The binder covers a mostly helical surface on an HTH MerR-type domain-containing protein from Lactobacillaceae, where a tyrosine, an isoleucine and a valine lie among glutamines and charged side chains. It is a 67-residue minibinder that faces this target with helix 1, helix 3 and a loop.

Target sequence: MKIDAVAKQFNISTATIRYYEREGLLGPVKRVNSIRQFESTDLDRIDFILCVKECGMTLGQIKYFLAIYQKGDDTIGERLTILQDQLVQSEEKVKQLKRSMQHLKTKIEDVKQLQVK

Starting binder: SEEEFLKTQYAYAGQARALLRAPEVDADGIRRLIAALRELLEENPDGDPAARQSLEDYIRMLSEKAS

Predicted complex (target, then binder):
Amino acid sequence: MKIDAVAKQFNISTATIRYYEREGLLGPVKRVNSIRQFESTDLDRIDFILCVKECGMTLGQIKYFLAIYQKGDDTIGERLTILQDQLVQSEEKVKQLKRSMQHLKTKIEDVKQLQVK
Amino acid sequence: SEEEFLKTQYAYAGQARALLRAPEVDADGIRRLIAALRELLEENPDGDPAARQSLEDYIRMLSEKAS
């Protein structure tokens, strides 16, 4: 798959994809006649990067995760800790959002009572 | 370094989760870890923002458990 098709599929710029390769998050991507050819493993890696970035991991944290992943099975415990930490952070955001929603429900009801008068 | 900051942050995050999940409250262990988390924040003001937020969240959660 060529870079333009990958960019369209993931709704990201071709510049972002080149940046991921340059920073070592992705690749190196195979070239055929000097044209990047993305394989299923490259697409899975882009999907992973975008997924954990949406969950609040920074590119620095993703770089760190991928660097220790390449060191092999001795880092499984540390990789698990990174993912567990991200889950805790996501759970805290959900709790905060639920509290905000309850405040909003109360405010909606307060305003509705003003209308009755 | 940023790599050293992240390595230490994730090690402390693991310790925080263990203390939070324990059925008993280890107040001395919690107090010591909170001090370590604060020191790590102070030493790394330009550290990764999400990692810094994780440290602040664990300080809050540990403080609530010990109170």

All structures here are computer predictions, and each outcome is a calculated assessment of the interface, not a measurement. Each round alters the baseline, the best design so far. Target residues are labelled as such, and all others belong to the binder.

On helix 3, A50 grazes target T58, Q61 and Q89, while S54 hydrogen-bonds to target D85 and rests against target Q89. Is the interaction likely to be reinforced by A50G+S54K?

Result: No, it is likely to be severely undermined. No reliable bound arrangement emerges. Lysine may be too long to replace serine's close bond, despite its complementary charge.

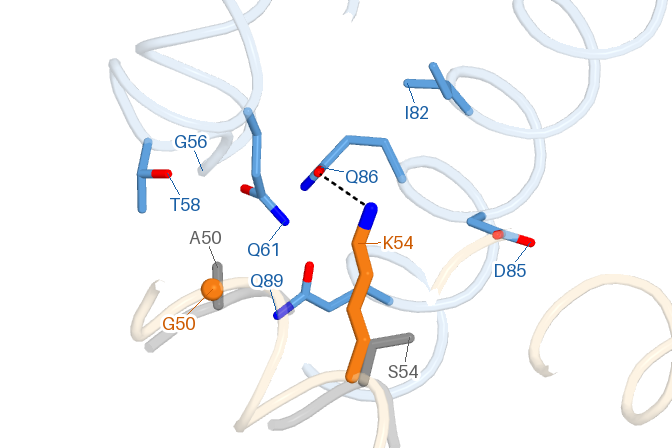
A50G+S54K near target T58, Q61, D85 and Q89, with old side chains gray, new ones orange and target residues blue. Each close-up shows one of several predicted models, with close polar atoms joined by dashes; the text goes by what most predictions agree on, which may be fewer bonds.

Loop residue D48 hydrogen-bonds to target T58, which A50 also brushes. How does D48P+A50S stack up against the baseline on predicted binding?

Result: Far behind it. The binder's placement becomes uncertain. Proline cannot supply aspartate's side-chain bond and may also distort the loop.

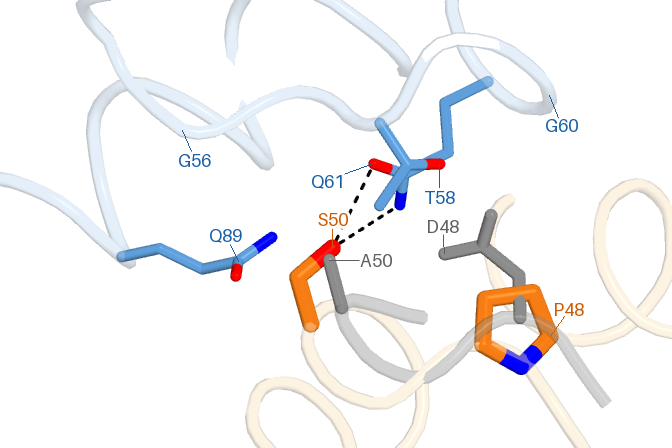
D48P+A50S beside target T58, G60 and Q61.

Y10, on helix 1, hydrogen-bonds to target Q61 and nestles against target Y64, I82 and D85. M61, on helix 3, touches target V88 and E92. How does Y10F+M61N affect the computed favourability of binding?

Result: It goes down sharply, with no dependable model of the complex. Losing tyrosine's hydroxyl, methionine's nonpolar bulk or both could be responsible.

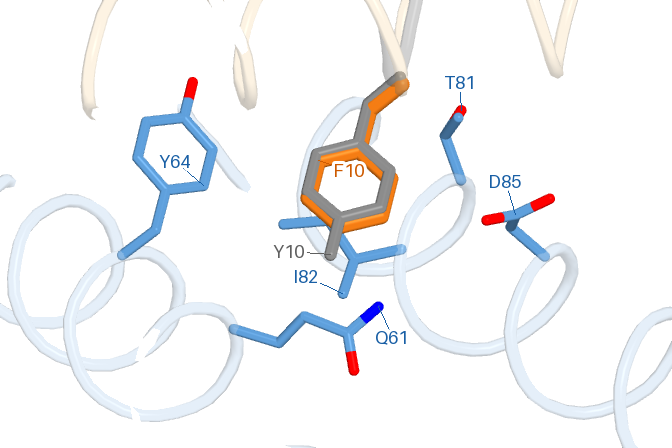
Y10F among target Q61, Y64, I82 and D85.

Q9 hydrogen-bonds to target D85, which its neighbour Y10 also touches. Is Q9R+Y10Q likely to reinforce the interaction?

Result: No, it probably weakens it greatly. The binder finds no convincing position, perhaps because glutamine cannot replace the broad face of an aromatic ring.

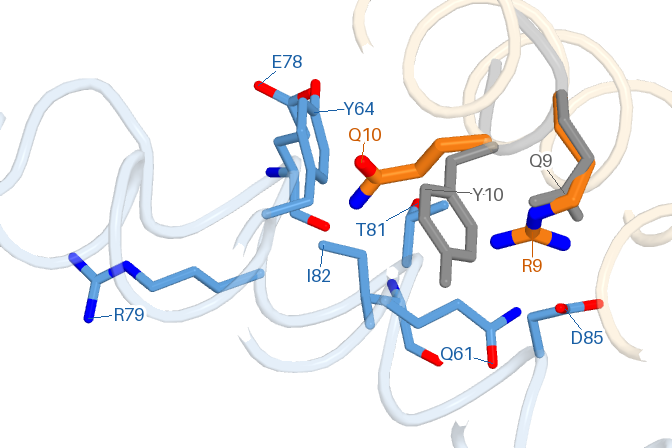
Q9R+Y10Q laid onto the earlier design's pose, near target Q61, Y64, I82 and D85.

On helix 3, D57 has no lasting contact, while M61 lies against target V88 and E92. How does D57T+M61L compare with the baseline on predicted binding?

Result: Ahead of it, so this becomes the baseline. T57 hydrogen-bonds to target Q89 and touches target Q89 and E92, and L61 keeps contact with the latter. The new bond and the removal of a negative charge near that glutamate may both help.

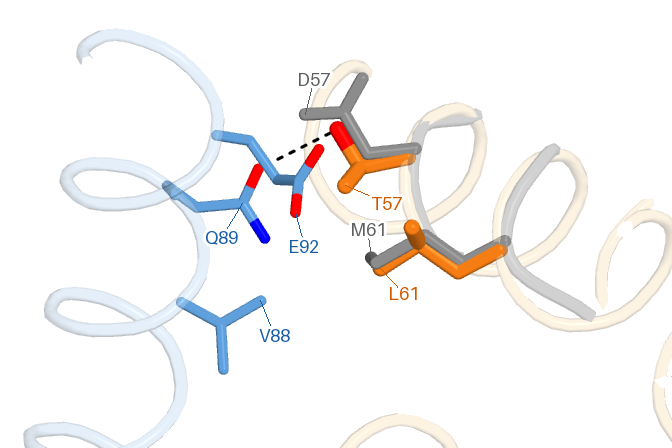
D57T+M61L facing target V88, Q89 and E92.

A50 lightly touches target T58 and Q61, and Q53, a turn along, just reaches target Q89. How is the predicted favourability of binding affected by A50G+Q53E?

Result: It goes up, and both changes are carried forward. G50 remains at the margin, while E53 also brushes target K93. Opposite charges may help, but such faint contacts do not settle the cause.

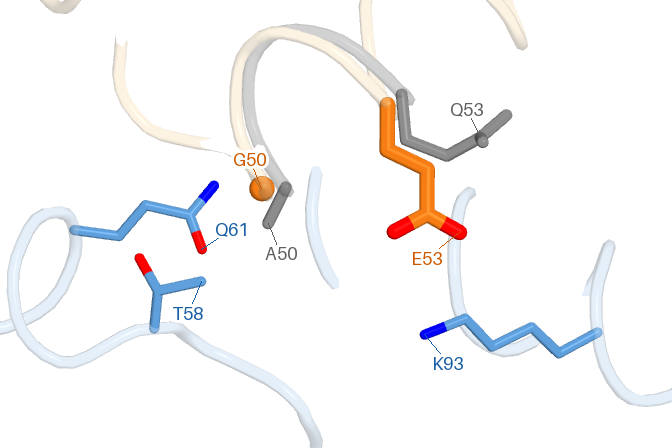
A50G+Q53E with target T58, Q61 and K93.

On helix 3, A51 skims target Q61, while Y58 hydrogen-bonds to target D85 and leans on target V88. Is the interaction likely to be reinforced by A51H+Y58H?

Result: No, it is likely much weakened. H51 meets target Q61 and bonds to target T58, which loses its bond from D48. H58 still bonds to target D85 but leaves target V88, and S54 loses its bond to target D85. Added bulk at 51 and a shorter ring at 58 may shift the helix.

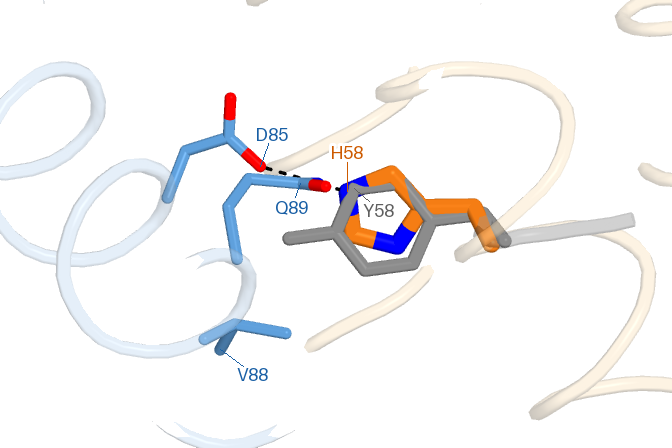
Y58H beside target D85, V88 and Q89.

K7 and Y10 both contact target Y64 from helix 1, and Y10 bonds to target Q61. How does K7N+Y10F stack up on predicted binding?

Result: Far behind the baseline. N7 gains a hydrogen bond to target Y64, while F10 keeps the ring's packing but loses the bond to target Q61. Both phenylalanine variants fare badly, which suggests the hydroxyl matters, though neither isolates it.

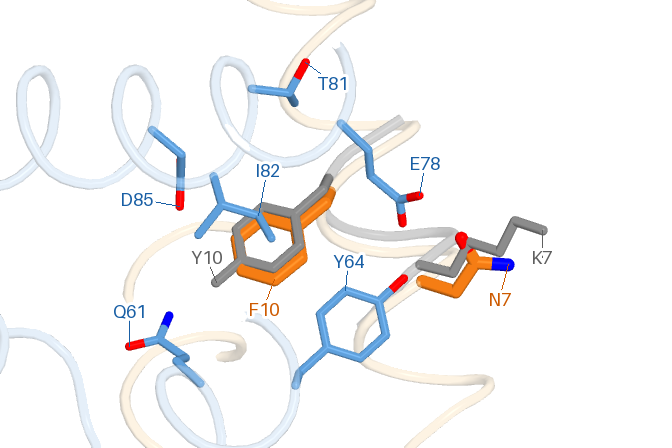
K7N+Y10F near target Q61, Y64, I82 and D85.

K7 lies along target Y64, and A51 makes only glancing contact with target Q61. What does K7R+A51G do to the computed favourability of binding?

Result: It is essentially unaffected, and the baseline stays. Both positions keep their partners, L6 reaches target Q61, and R17 bonds to target Q84. Arginine, also long and positive, plausibly does lysine's job.

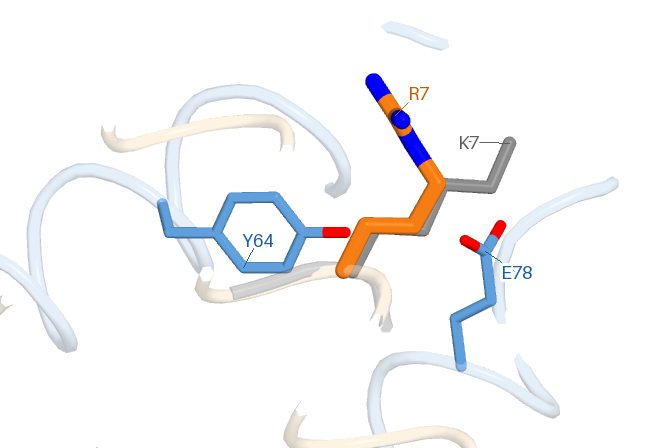
K7R with target Y64 and E78.

Y10 spans target Q61, Y64, I82 and D85, while R60, on helix 3, forms a salt bridge with target E92. Is Y10H+R60N likely to strengthen the interaction?

Result: No, it likely undermines it. H10 stays against target Y64 and I82 and bonds to target E78, but gives up target Q61 and D85. Short, neutral N60 loses the salt bridge. Either loss could outweigh the new contacts.

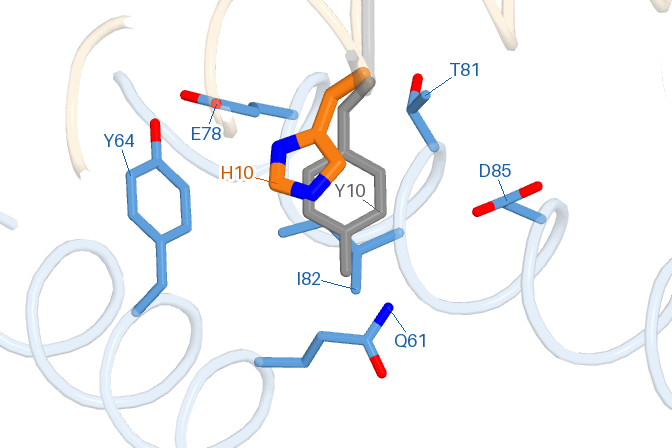
Y10H among target Q61, Y64, E78 and I82.

D48 hydrogen-bonds to target T58, and S54 now bonds to both target D85 and Q89. Where does D48A+S54N stand on predicted binding?

Result: Far behind the baseline. All these bonds disappear, as does the one from Q9 to target D85, though N54 still touches target Q89. Alanine has no polar side chain, and asparagine may be too large to reproduce serine's geometry.

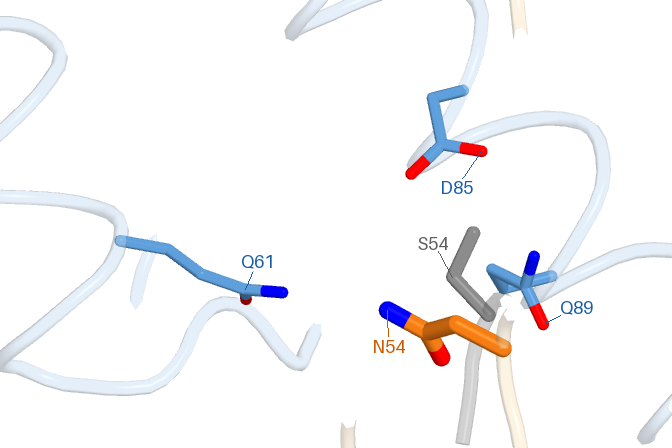
S54N near target Q61, D85 and Q89.

A51 hardly reaches target Q61, whereas T57 bonds to target Q89 and presses on target E92. How is the modelled favourability of binding affected by A51Y+T57H?

Result: It falls steeply. The complex is too uncertain to read contacts from, but two added rings may crowd this face of helix 3.

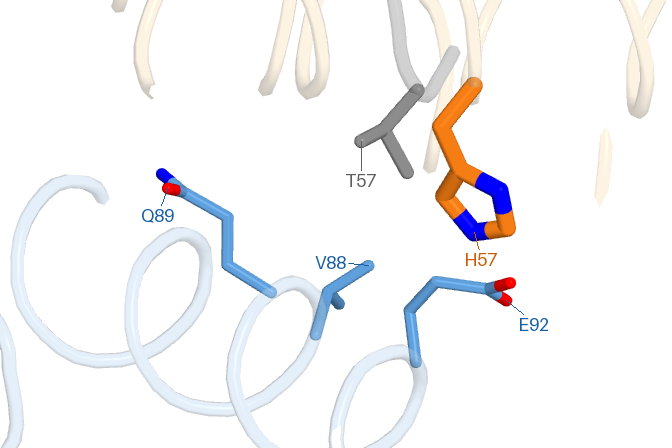
T57H facing target V88, Q89 and E92.

A51 and E53 sit at the fringe, the first by target Q61 and the second by target Q89 and K93. Is the interaction likely to be reinforced by A51G+E53Q?

Result: No, it is likely left as is, and neither change is kept. Q53 no longer reaches target K93, S54 loses its packing against target Q89, and L6 gains target Q61. The charge at 53 seems dispensable in this pairing.

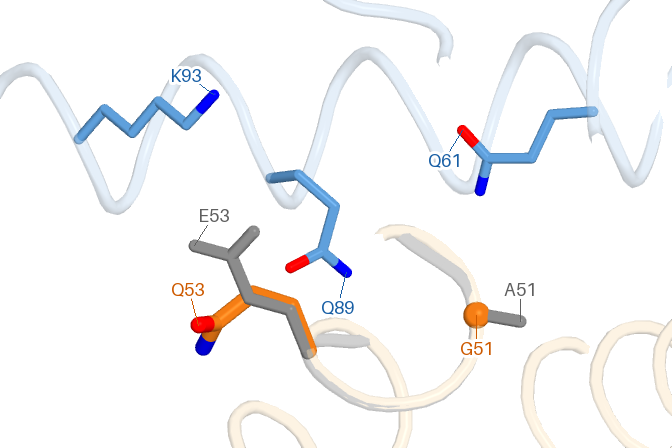
A51G+E53Q with target Q61, Q89 and K93.

G50 grazes target T58 and Q61, as E53 does target Q89 and K93. How does G50S+E53Q compare on predicted binding?

Result: Behind the baseline. S50 additionally brushes target G56, and Q53 again loses target K93. Since E53Q is tolerated alongside A51G, suspicion falls on serine, which may suit this spot by the loop less well than tiny, flexible glycine.

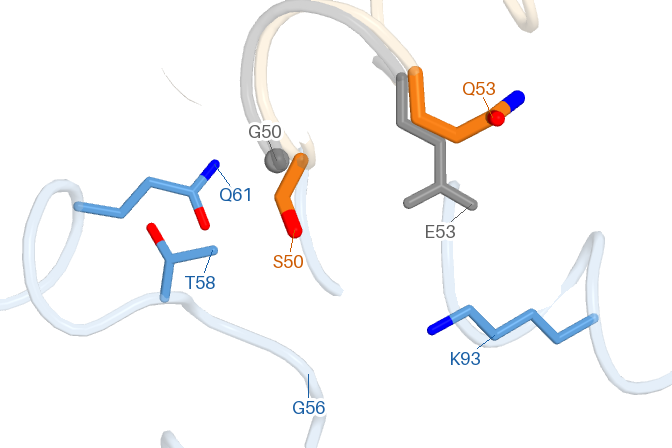
G50S+E53Q near target G56, T58, Q61 and K93.

Q9 hydrogen-bonds to target D85, and E53 lies just within reach of target Q89 and K93. How does Q9R+E53D affect the expected favourability of binding?

Result: It drops a long way, leaving no trustworthy placement. Both variants with R9 end this way, so arginine may fit poorly despite the nearby acid, although each carries another change.

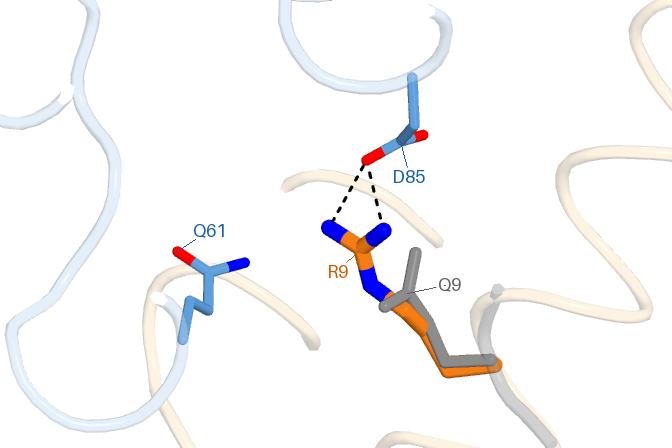
Q9R beside target Q61 and D85.

L6, on helix 1, rests on target Y64, while T57 bonds to target Q89 and touches target E92. Is L6F+T57L likely to reinforce the interaction?

Result: No, it likely stays much the same, and the baseline is retained. F6 spreads over target G60, Q61 and Y64. L57 keeps threonine's packing without its bond, and Q9 loses its bond to target D85. Wider packing may offset the polar losses.

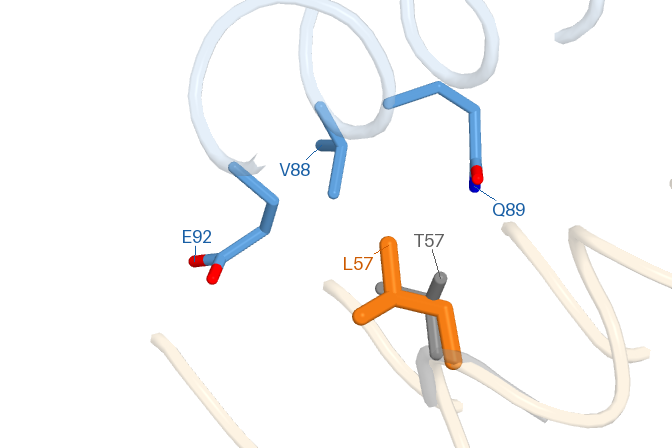
T57L facing target V88, Q89 and E92.

Q9 and A13 both meet target D85 from helix 1, one by a hydrogen bond and the other by close packing. How does Q9H+A13R stack up on predicted binding?

Result: Far behind the baseline. No credible complex emerges. Arginine could attract the aspartate, but a space that suits alanine may have no room for it.

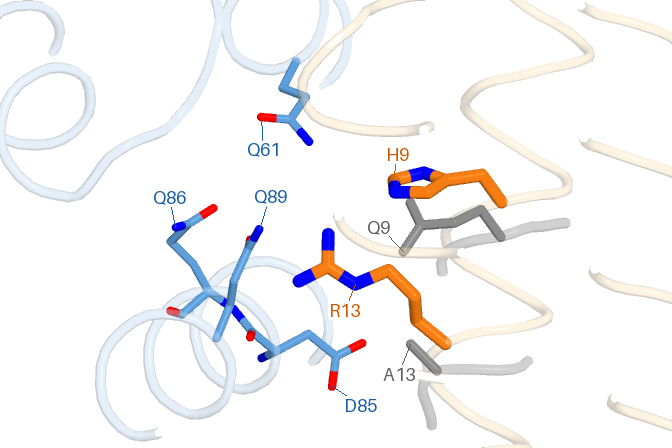
Q9H+A13R near target Q61, D85, Q86 and Q89.

E3, early in helix 1, touches target Y64, and D48 ties the loop to target T58. How is the computed favourability of binding affected by E3R+D48G?

Result: It goes down sharply. R3 still touches target Y64 but brings positive charge close to target K71, while G48 has no stable contact. Repulsion and the missing loop bond may both contribute.

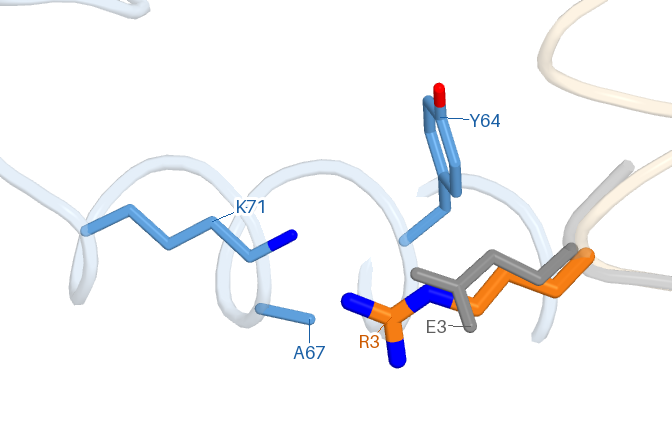
E3R with target Y64, A67 and K71.

Further along helix 1, R17 lies against target Q84 and V88, while R21 has no consistent partner. Is the interaction likely to be reinforced by R17M+R21K?

Result: Yes, likely reinforced, and both changes are kept. M17 fits against target Q84, D85 and V88, Y58 adds packing against target D85, and K21 stays out of contact. Flexible, nonpolar methionine may suit the patch around the valine better than arginine does, though it is not tested alone.

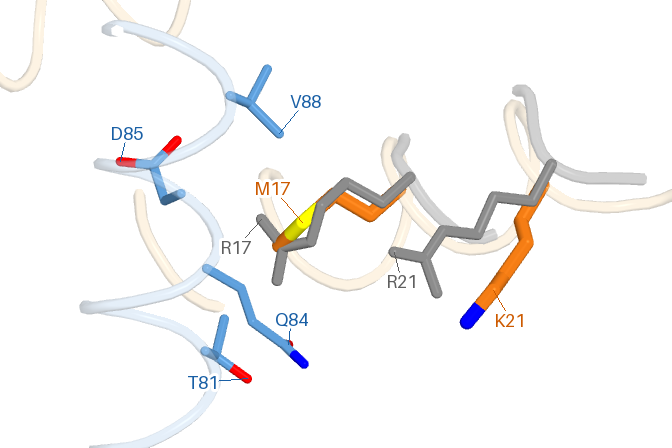
R17M+R21K near target T81, Q84, D85 and V88.

The best design overall carries R17M+R21K+A50G+Q53E+D57T+M61L. Its interface is modelled with confidence, and it is predicted to bind far better than the starting binder.

Final sequence: SEEEFLKTQYAYAGQAMALLKAPEVDADGIRRLIAALRELLEENPDGDPGARESLETYIRLLSEKAS

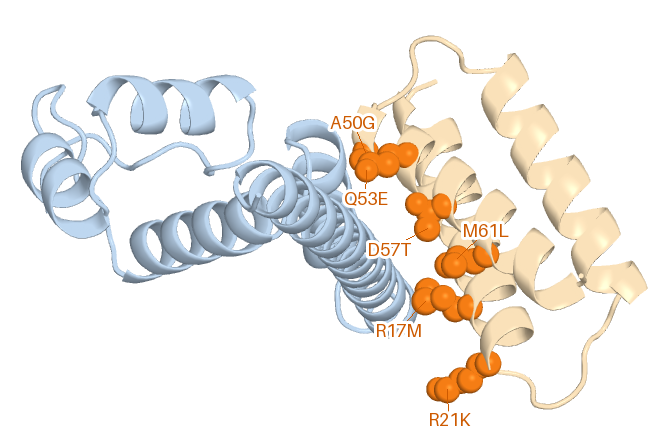
The whole final complex, with the target pale blue, the binder pale orange and side chains that differ from the start as orange spheres.

What does this target want from a binder? Because the changes come in pairs, preferences at single positions are inferences. The predictions favour a core around target D85: tyrosines at 10 and 58 that both pack and hydrogen-bond, a small serine at 54 bonding to target D85 and Q89, and a compact alanine at 13. They also favour aspartate at 48, bonded to target T58.

Around that core, they favour methionine at 17 against target V88, glycine at 50, uncharged threonine or leucine at 57, and leucine at 61. R60 pairs with target E92, and E53 pairs with target K93 in the final model, though the latter charge appears less important. Positions 6 and 7 cover target Y64 and seem to accept similar side chains.

The predictions argue against extra bulk at 9, 13, 51 and 54, even when it offers a positive charge to target D85. They also discourage a positive residue near target K71, and any change that gives up the hydrogen bonds of Y10, D48 or S54.